# Tuning an antibody Fv against a transposon-transfer assisting protein

The target was a bacterial transposon-transfer assisting protein: MMVKFEENEYFLMAMFQKESRQATMEEIHNVIPYIGRDEEMLSLINSTLEKLWFLTDEAFLNMDLEPYKEEPVEDE

The starting binder was an antibody Fv: VH: QITLKESGPTLVKPTQTLTLTCTFSGFSLSTSLIIISWIRQPPGKALEWLASILDEDLKAYNPSLKSRLTVTKDTSKNQVVLTMTNMDPVDTATYYCARLESLTLAYWGQGTLVTVSS VL: DIQMTQSPSSLSTSVGDRVTITCRASQDISKYLAWYQQKPGKAPKLLIYDASTLQSGVASRFSGSGSGTDFTFTISSLQPEDVATYFCQQYYTPPLTFGQGTKLEIK

A model of the two together, with the target as the first chain:
């Protein structure tokens, strides 16, 4: 079974990536109290967590998240 | 207001196939990525998770029952359907559907008792 | 599968008493434990999630604590309407698993 993530979900996983699927889910989950009433961000977090829930640990460890770990570019 | 309601037969005979439907209001399955779960509770016993579905490509089943279970999503009817084959009297239970949100079960249907008896 | 073991299986105590129920997971589940109340003929009601976070609309006499494998649910002062079965549930990893429940009665 192949889990299909959207691009912004890849960025979220990359931002909070830890050594395991469960640890990464925990980091993402811990953001929820700080989101307030941002429905779009909360929807993104929930969708990402729910897809990670169905993903195997092996599939997560084989995921290449490095392309999504770009540093911000400062604008003037 | 989010609501879930189970429907289906209340009496089935051993070996028959059970089909239960969970119908939703207050959100749309066509526009929301939400996990719907089926849980059962035999009289006086612990709750047992049966299956969860996010979409047709993402389903999970209780391994001890996997060969007997199928869960499907009908977004046009705002419904999730559970099918359980080869029913036995030990499968007598109240069957619930529930929404898994942020990995917890905050929204439950009222439940439907299914009795399996000759 | 992660097994959830509750203690005690049943409890009879007096209105106003402090009630403590424990739940043990067969492996580390971090904080991913919920507590439910279930009255006869009704669906379970979520009381506490993430081990210690009170669900909206739930009375403050209910509380939870713990992480890892050992978790505690407390009613600070038992009320008549708290007669029910209470159970824990882990959501750290599938399959979702539930404690066997603790039946709470008033003497």
């Amino acid at each position: 079974m192949m889990v299909k993530f959207e691009e912004n979900e890849y960025f979220l996983m990359a931002m909070f990536q830890k050594e395991s699927r469960q640890a990464t889910m925990e980091e993402i989950h811990n953001v929820i109290p700080y989101i307030g009433r941002d429905e779009e961000m909360l929807s993104l977090i929930n969708s990402t967590l729910e897809k990670l829930w169905f993903l195997t640990d092996e599939a997560f460890l084989n995921m290449d998240l490095e392309p999504y770990k770009e540093e911000p570019v400062e604008d003037e | 207001q989010i609501t879930l309601k189970e429907s289906g037969p209340t009496l089935v005979k051993p070996t028959q196939t059970l089909t239960l439907t969970c119908t939703f209001s207050g959100f749309s399955l066509s526009t929301s990525l939400i996990i719907i779960s089926w849980i059962r509770q035999p009289p006086g016993k612990a709750l047992e998770w049966l299956a969860s579905i996010l979409d047709e490509d993402l389903k999970a089943y209780n391994p001890s029952l996997k060969s007997r279970l199928t869960v499907t999503k009908d977004t046009s009817k705002n419904q999730v359907v559970l099918t359980m084959t080869n029913m036995d009297p030990v499968d007598t239970a109240t069957y619930y559907c529930a929404r898994l949100e942020s990995l917890t079960l905050a929204y439950w249907g009222q439940g439907t008792l299914v009795t399996v008896s000759s | 599968d992660i097994q959830m073991t509750q203690s005690p299986s049943s409890l009879s105590t007096s209105v106003g008493d402090r009630v403590t129920i424990t739940c043990r997971a067969s492996q580390d589940i971090s904080k991913y434990l919920a507590w439910y109340q279930q009255k006869p003929g009704k669906a379970p009601k979520l009381l506490i999630y993430d081990a210690s976070t009170l669900q909206s609309g739930v009375a403050s006499r209910f509380s939870g604590s713990g992480s890892g494998t050992d978790f505690t649910f407390t009613i600070s002062s038992l009320q008549p309407e708290d007669v029910a079965t209470y159970f824990c549930q882990q959501y750290y990893t599938p399959p979702l698993t539930f404690g066997q429940g603790t039946k709470l009665e008033i003497k």

The site lay mostly on the target's helices. One stretch included Q22, M25, E26, H29, N30 and I32, and another included L42, I45, N46, S47, L49, E50, K51, W53 and F54. The N-terminal loop added M1, M2 and V3.

Binder residues are marked HC for heavy chain or LC for light chain, and unmarked residues belong to the target. Numbering runs sequentially along each chain, without an antibody numbering scheme. All structures were computer models, and all binding outcomes were predictions rather than measurements. The starting Fv could not be placed reliably on the target.

## HC I35V

The HC I35V candidate was compared with the starting design, and its predicted binding was about the same. The substitution trimmed a methyl group from a branched CDR-H1 side chain. Neither version settled into a dependable pose, so there were no contacts to compare. The starting design stayed.

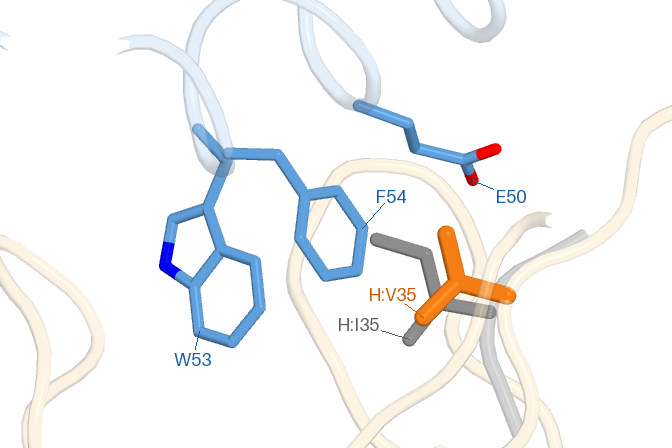
HC I35V, with the old side chain in gray, the new one in orange, and target E50, W53 and F54 in blue. These views use one predicted model apiece and draw its polar contacts as dashes; the description keeps to bonds found in a majority of the models.

## HC S52L/LC S30R

HC S52L/LC S30R was a predicted loss for binding. Small serines gave way to a hydrophobic leucine in CDR-H2 and a long, positive arginine in CDR-L1. With the complex still uncertain, neither could be singled out, and both were dropped.

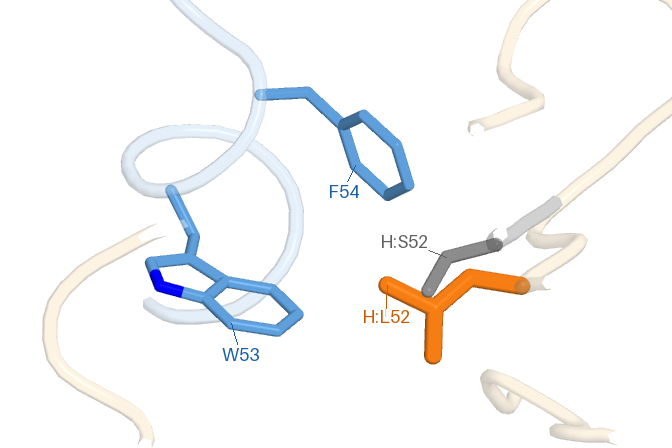
HC S52L with target W53 and F54.

## HC S32G

Under HC S32G, predicted affinity moved downward. Glycine removed a CDR-H1 side chain and may have loosened the loop, but there was no trustworthy pose to check that idea against. The serine stayed.

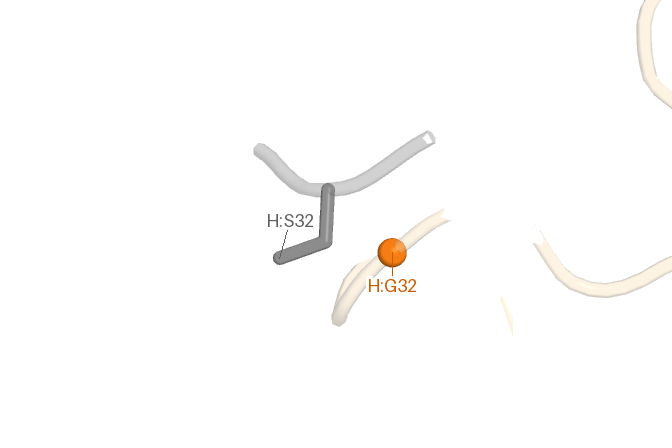
HC S32G, with no target residue near enough to draw.

## HC K59V/LC T93K

Carrying HC K59V/LC T93K, the Fv was expected to bind more weakly than the starting design. The pair removed a positive charge from CDR-H2 and added one to CDR-L3. The binder's placement remained unclear, leaving the loss unexplained, and neither substitution was kept.

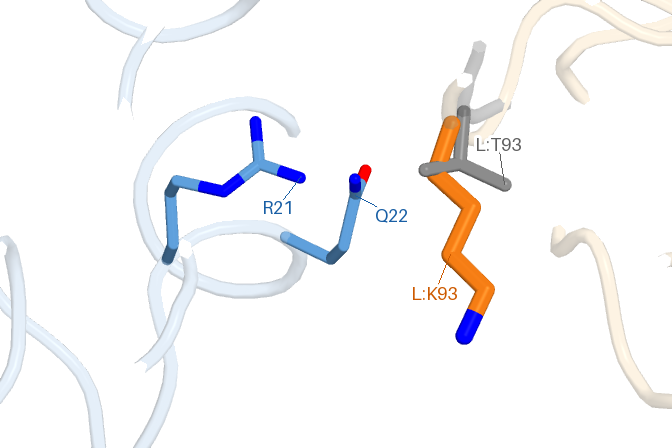
LC T93K with target R21 and Q22.

## HC S102L

The HC S102L candidate was predicted to gain affinity. The Fv now had a well-defined pose, in which the new CDR-H3 leucine rested against I32 and N46 and made a backbone hydrogen bond to N46. Leucine offers more nonpolar surface than serine, and reaching the hydrophobic I32 plausibly helped anchor the loop. This became the best design so far.

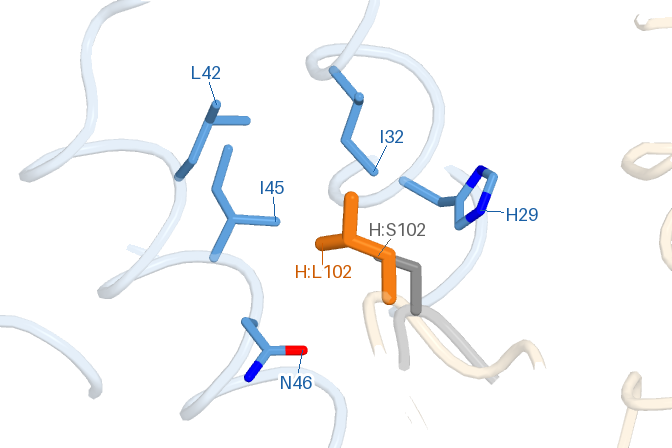
HC S102L with target H29, I32, L42, I45 and N46.

## HC L103H

Set against the best design so far, HC L103H had worse predicted binding. This CDR-H3 leucine had nestled against L49, E50 and W53. Histidine still met W53 and made a backbone hydrogen bond to E50, but gave up the packing against L49 and E50.

The effects spread. HC L102 lost I32, HC L54 lost K51, and HC S52 shifted from W53 to F54, while HC D57 picked up K4 and HC L58 picked up K51. The new contacts apparently did not make up for putting a polar ring on a largely hydrophobic patch, and leucine stayed.

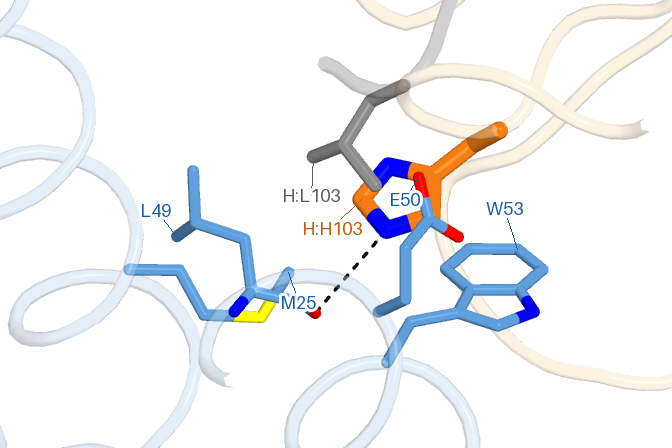
HC L103H with target M25, L49, E50 and W53.

## HC L58M/K59F

HC L58M/K59F was binding-neutral in the prediction. In CDR-H2, HC L58 had touched M1, V3 and F54, and methionine kept only M1 and V3. HC K59 had grazed M1 and F54, whereas phenylalanine sat more firmly against M1. HC L54 also lost K51. Gains and losses in packing may have cancelled, and the pair was not adopted.

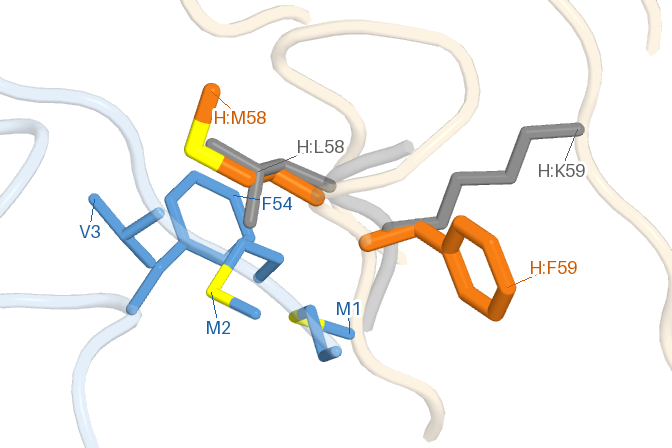
HC L58M/K59F with target M1, M2, V3 and F54.

## HC D57I/L103G

With HC D57I/L103G, computed affinity fell steeply, and the complex no longer had a reliable arrangement. HC D57 in CDR-H2 had only brushed M1, while HC L103 had lain against L49, E50 and W53. Removing the leucine side chain was therefore the likelier cause, although the new isoleucine could have contributed. Both were discarded.

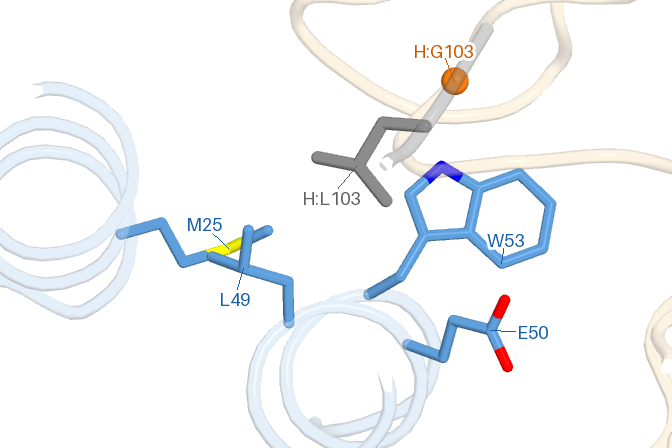
HC L103G laid onto the earlier design's pose, with target M25, L49, E50 and W53.

## LC P95L

Carrying LC P95L, the Fv was predicted to be a stronger binder than the best design so far. Neither proline nor leucine at this CDR-L3 position touched the target consistently. Elsewhere, HC L100 came into contact with W53 as HC S52 left it. Replacing the rigid proline may have changed how the loops fitted together, an indirect effect that the contacts could not establish. LC P95L was carried forward with HC S102L.

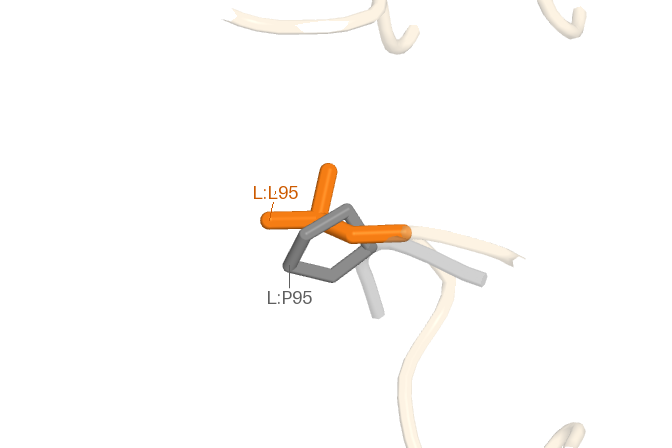
LC P95L, with no target residue close enough to show.

## HC L102M/L103F

The HC L102M/L103F candidate was predicted to lose a great deal of affinity. Methionine still touched N46 but lacked leucine's I32 contact and backbone hydrogen bond. Phenylalanine kept the contacts with L49, E50 and W53, while HC L58 lost M1.

The bulkier ring may have displaced CDR-H3, or the flexible methionine may have fitted poorly. Either way, keeping both side chains hydrophobic was not enough, and the leucines stayed.

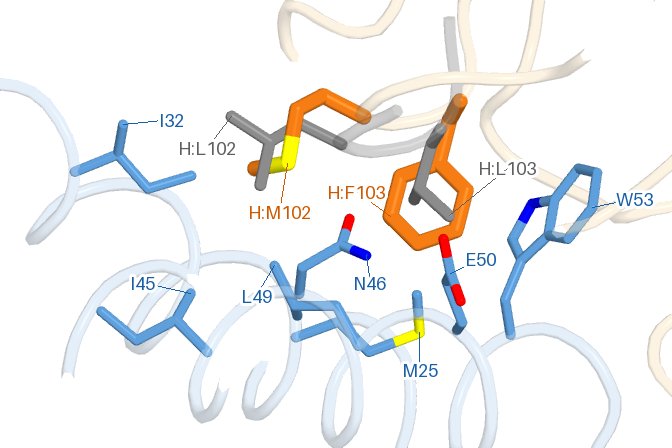
HC L102M/L103F with target M25, I32, I45, N46, L49, E50 and W53.

## HC L103Y/LC P94Y

HC L103Y/LC P94Y was weighed against the best design so far, and its modelled binding was far worse. The leucine had fitted against L49, E50 and W53, and the CDR-L3 proline had also leaned on W53. With tyrosine at both positions, no convincing pose emerged. Crowding around W53 was one possible reason, but the substitutions were not separated. Neither was kept.

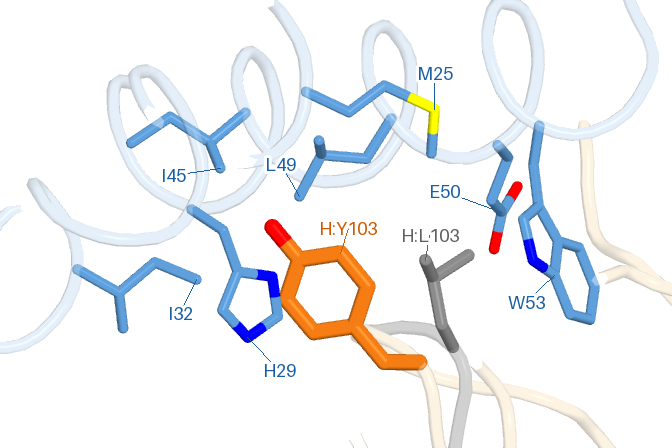
HC L103Y overlaid on the earlier design's pose, with target M25, H29, I32, I45, L49, E50 and W53.

## HC L102T/LC D50Y

HC L102T/LC D50Y was roughly neutral for predicted binding. Threonine gave up packing against N46 but preserved the backbone hydrogen bond and still reached I32, perhaps through its methyl group. In CDR-L2, tyrosine stayed against H29 but lost the hydrogen bond that aspartate had made to it. Each substitution may have been tolerated, or one may have offset the other. The best design so far was unchanged.

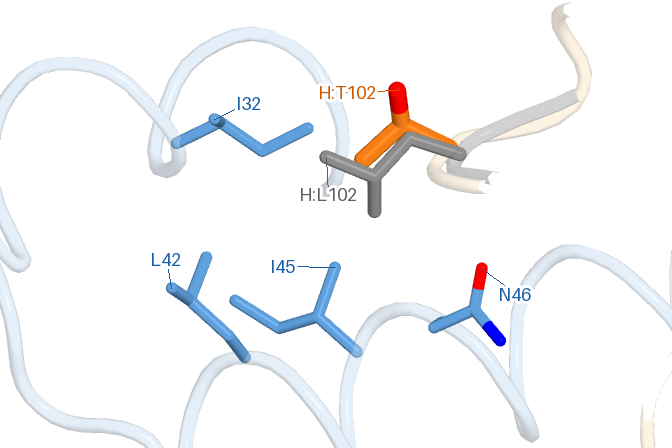
HC L102T with target I32, L42, I45 and N46.

## HC L103N

Under HC L103N, predicted affinity dropped sharply, and the Fv could no longer be positioned with confidence. Asparagine is close to leucine in size but ends in a polar amide, which is costly to bury without hydrogen-bond partners. This lone substitution suggested that the surface formed by L49, E50 and W53 needed a nonpolar partner. Leucine was retained.

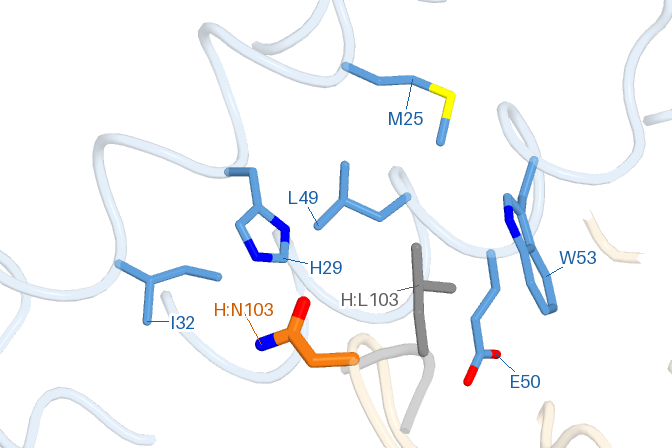
HC L103N placed on the earlier design's pose, with target M25, H29, I32, L49, E50 and W53.

## HC D57E/LC P94T

With HC D57E/LC P94T, the Fv was expected to bind more strongly than the best design so far. Glutamate, like aspartate before it, only skimmed M1 and M2. Threonine kept the proline's contact with W53 and extended it to F54. That broader hold on the aromatic pair was a plausible explanation, although neither substitution was tested alone. Both were carried forward.

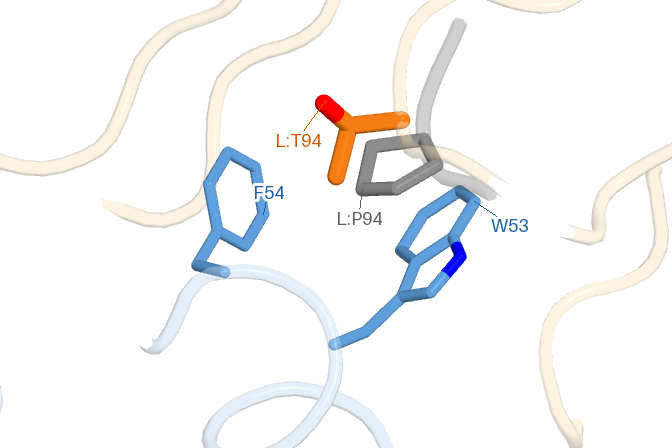
LC P94T with target W53 and F54.

## HC T104V/L105I

The HC T104V/L105I candidate gained affinity in the prediction. Neither CDR-H3 position made lasting contact with the target before or after, so the contacts did not explain the result. Swapping a hydroxyl for a methyl group and moving a branch point may have helped support the loop from within the Fv. Both joined the best design so far.

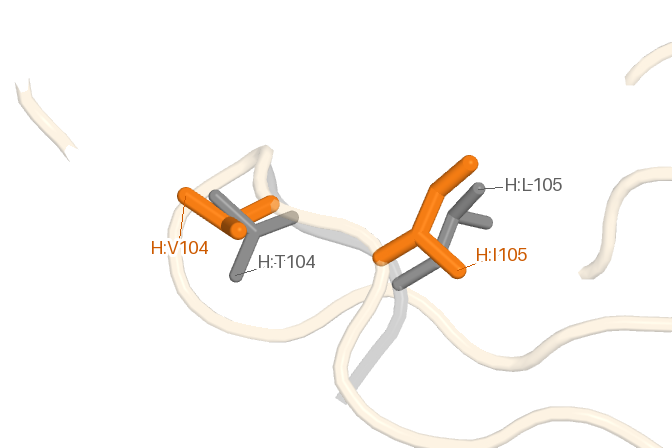
HC T104V/L105I, with no target residue within drawing range.

## HC L102S

Compared with the best design so far, HC L102S was predicted to bind worse. The restored serine hydrogen-bonded to N46 but lost leucine's packing against I32 and N46, and neighbouring HC L103 came away from L49. A hydrogen bond alone seemed unable to replace nonpolar contact here. The reversion was dropped.

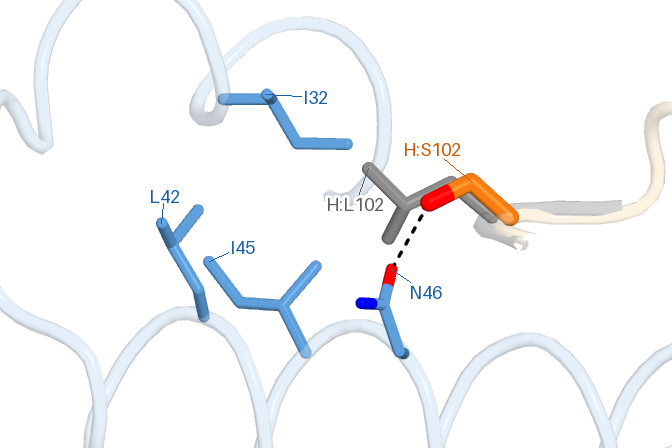
HC L102S with target I32, L42, I45 and N46.

## HC E57V/LC T94G

HC E57V/LC T94G was a loss for computed binding. Glutamate had lightly touched M1 and M2, and valine brushed only M2. Where threonine had pressed against W53 and F54, glycine scarcely reached W53. LC Y91 also lost its backbone hydrogen bond to W53, although LC Y32 gained contact with E26. A looser CDR-L3 around W53 seemed the likelier cause, without ruling out the valine. Neither substitution was kept.

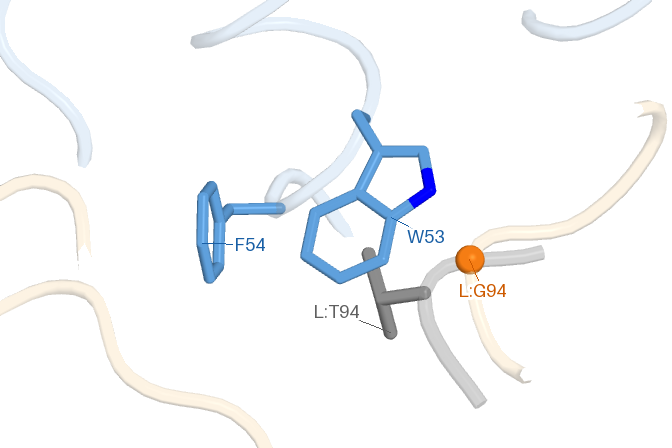
LC T94G with target W53 and F54.

## HC I35V/L102F

Under HC I35V/L102F, predicted affinity moved upward. Phenylalanine preserved leucine's contacts with I32 and N46, including the backbone hydrogen bond, and also reached L42 and I45. Valine kept isoleucine's contacts with E50 and W53 but lost F54.

Fuller coverage of the hydrophobic patch by the ring was the natural reading. However, HC I35V had been neutral alone only in the starting design, so a contribution here remained possible. Both were kept.

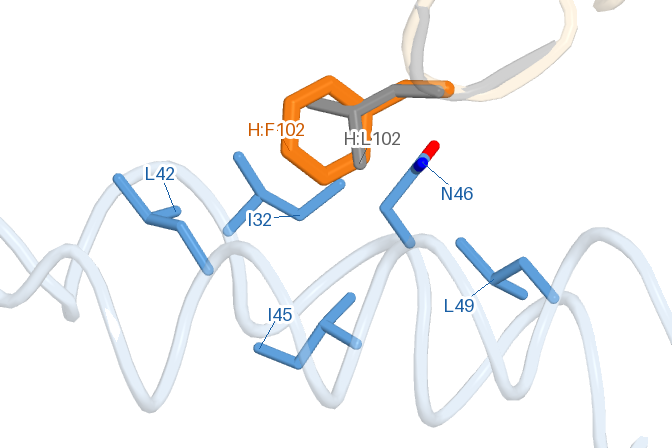
HC L102F with target I32, L42, I45, N46 and L49.

## The resulting design

The best design overall carried HC I35V/D57E/S102F/T104V/L105I and LC P94T/P95L. It had a confidently modelled interface and was predicted to bind far better than the starting Fv.

Its sequence was: VH: QITLKESGPTLVKPTQTLTLTCTFSGFSLSTSLIVISWIRQPPGKALEWLASILDEELKAYNPSLKSRLTVTKDTSKNQVVLTMTNMDPVDTATYYCARLEFLVIAYWGQGTLVTVSS VL: DIQMTQSPSSLSTSVGDRVTITCRASQDISKYLAWYQQKPGKAPKLLIYDASTLQSGVASRFSGSGSGTDFTFTISSLQPEDVATYFCQQYYTTLLTFGQGTKLEIK

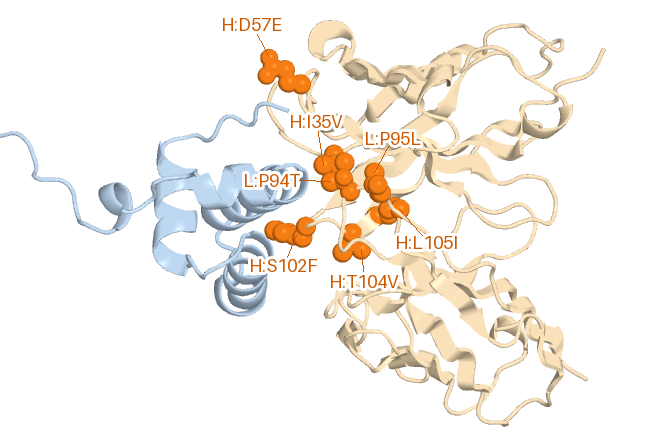
The whole final complex, with the target in pale blue, the binder in pale orange, and side chains that differ from the start as orange spheres.

## What this target wants from a binder

The predictions favored a hydrophobic CDR-H3 tip. At HC 102, they preferred a side chain that reached I32 while preserving the backbone hydrogen bond to N46, and the best design's phenylalanine also covered L42 and I45. At HC 103, they favored leucine against L49, E50 and W53. Every candidate that replaced it fared worse.

W53 was the hub of the modelled interface. HC V35, HC L100, HC L103, LC T94 and LC L96 surrounded it with modestly sized, mostly nonpolar side chains, while LC Y91 and LC Y92 made backbone hydrogen bonds to it. HC L54, HC L58 and LC T94 covered neighbouring F54. Along the site's polar edge, LC S30, LC K31 and LC D50 hydrogen-bonded to E26, N30 and H29, respectively. The predictions also favored aliphatic residues just off the interface, namely LC L95 and the HC V104/I105 pair.

The clearest things to avoid were histidine or asparagine at HC 103 and serine at HC 102. Phenylalanine or tyrosine at HC 103, methionine at HC 102, and glycine at HC 103 or LC 94 also accompanied weaker predicted binding, though only in paired substitutions. Overall, the predictions favored a binder that covered the I32 patch, held a leucine against L49, and enclosed W53 without crowding it.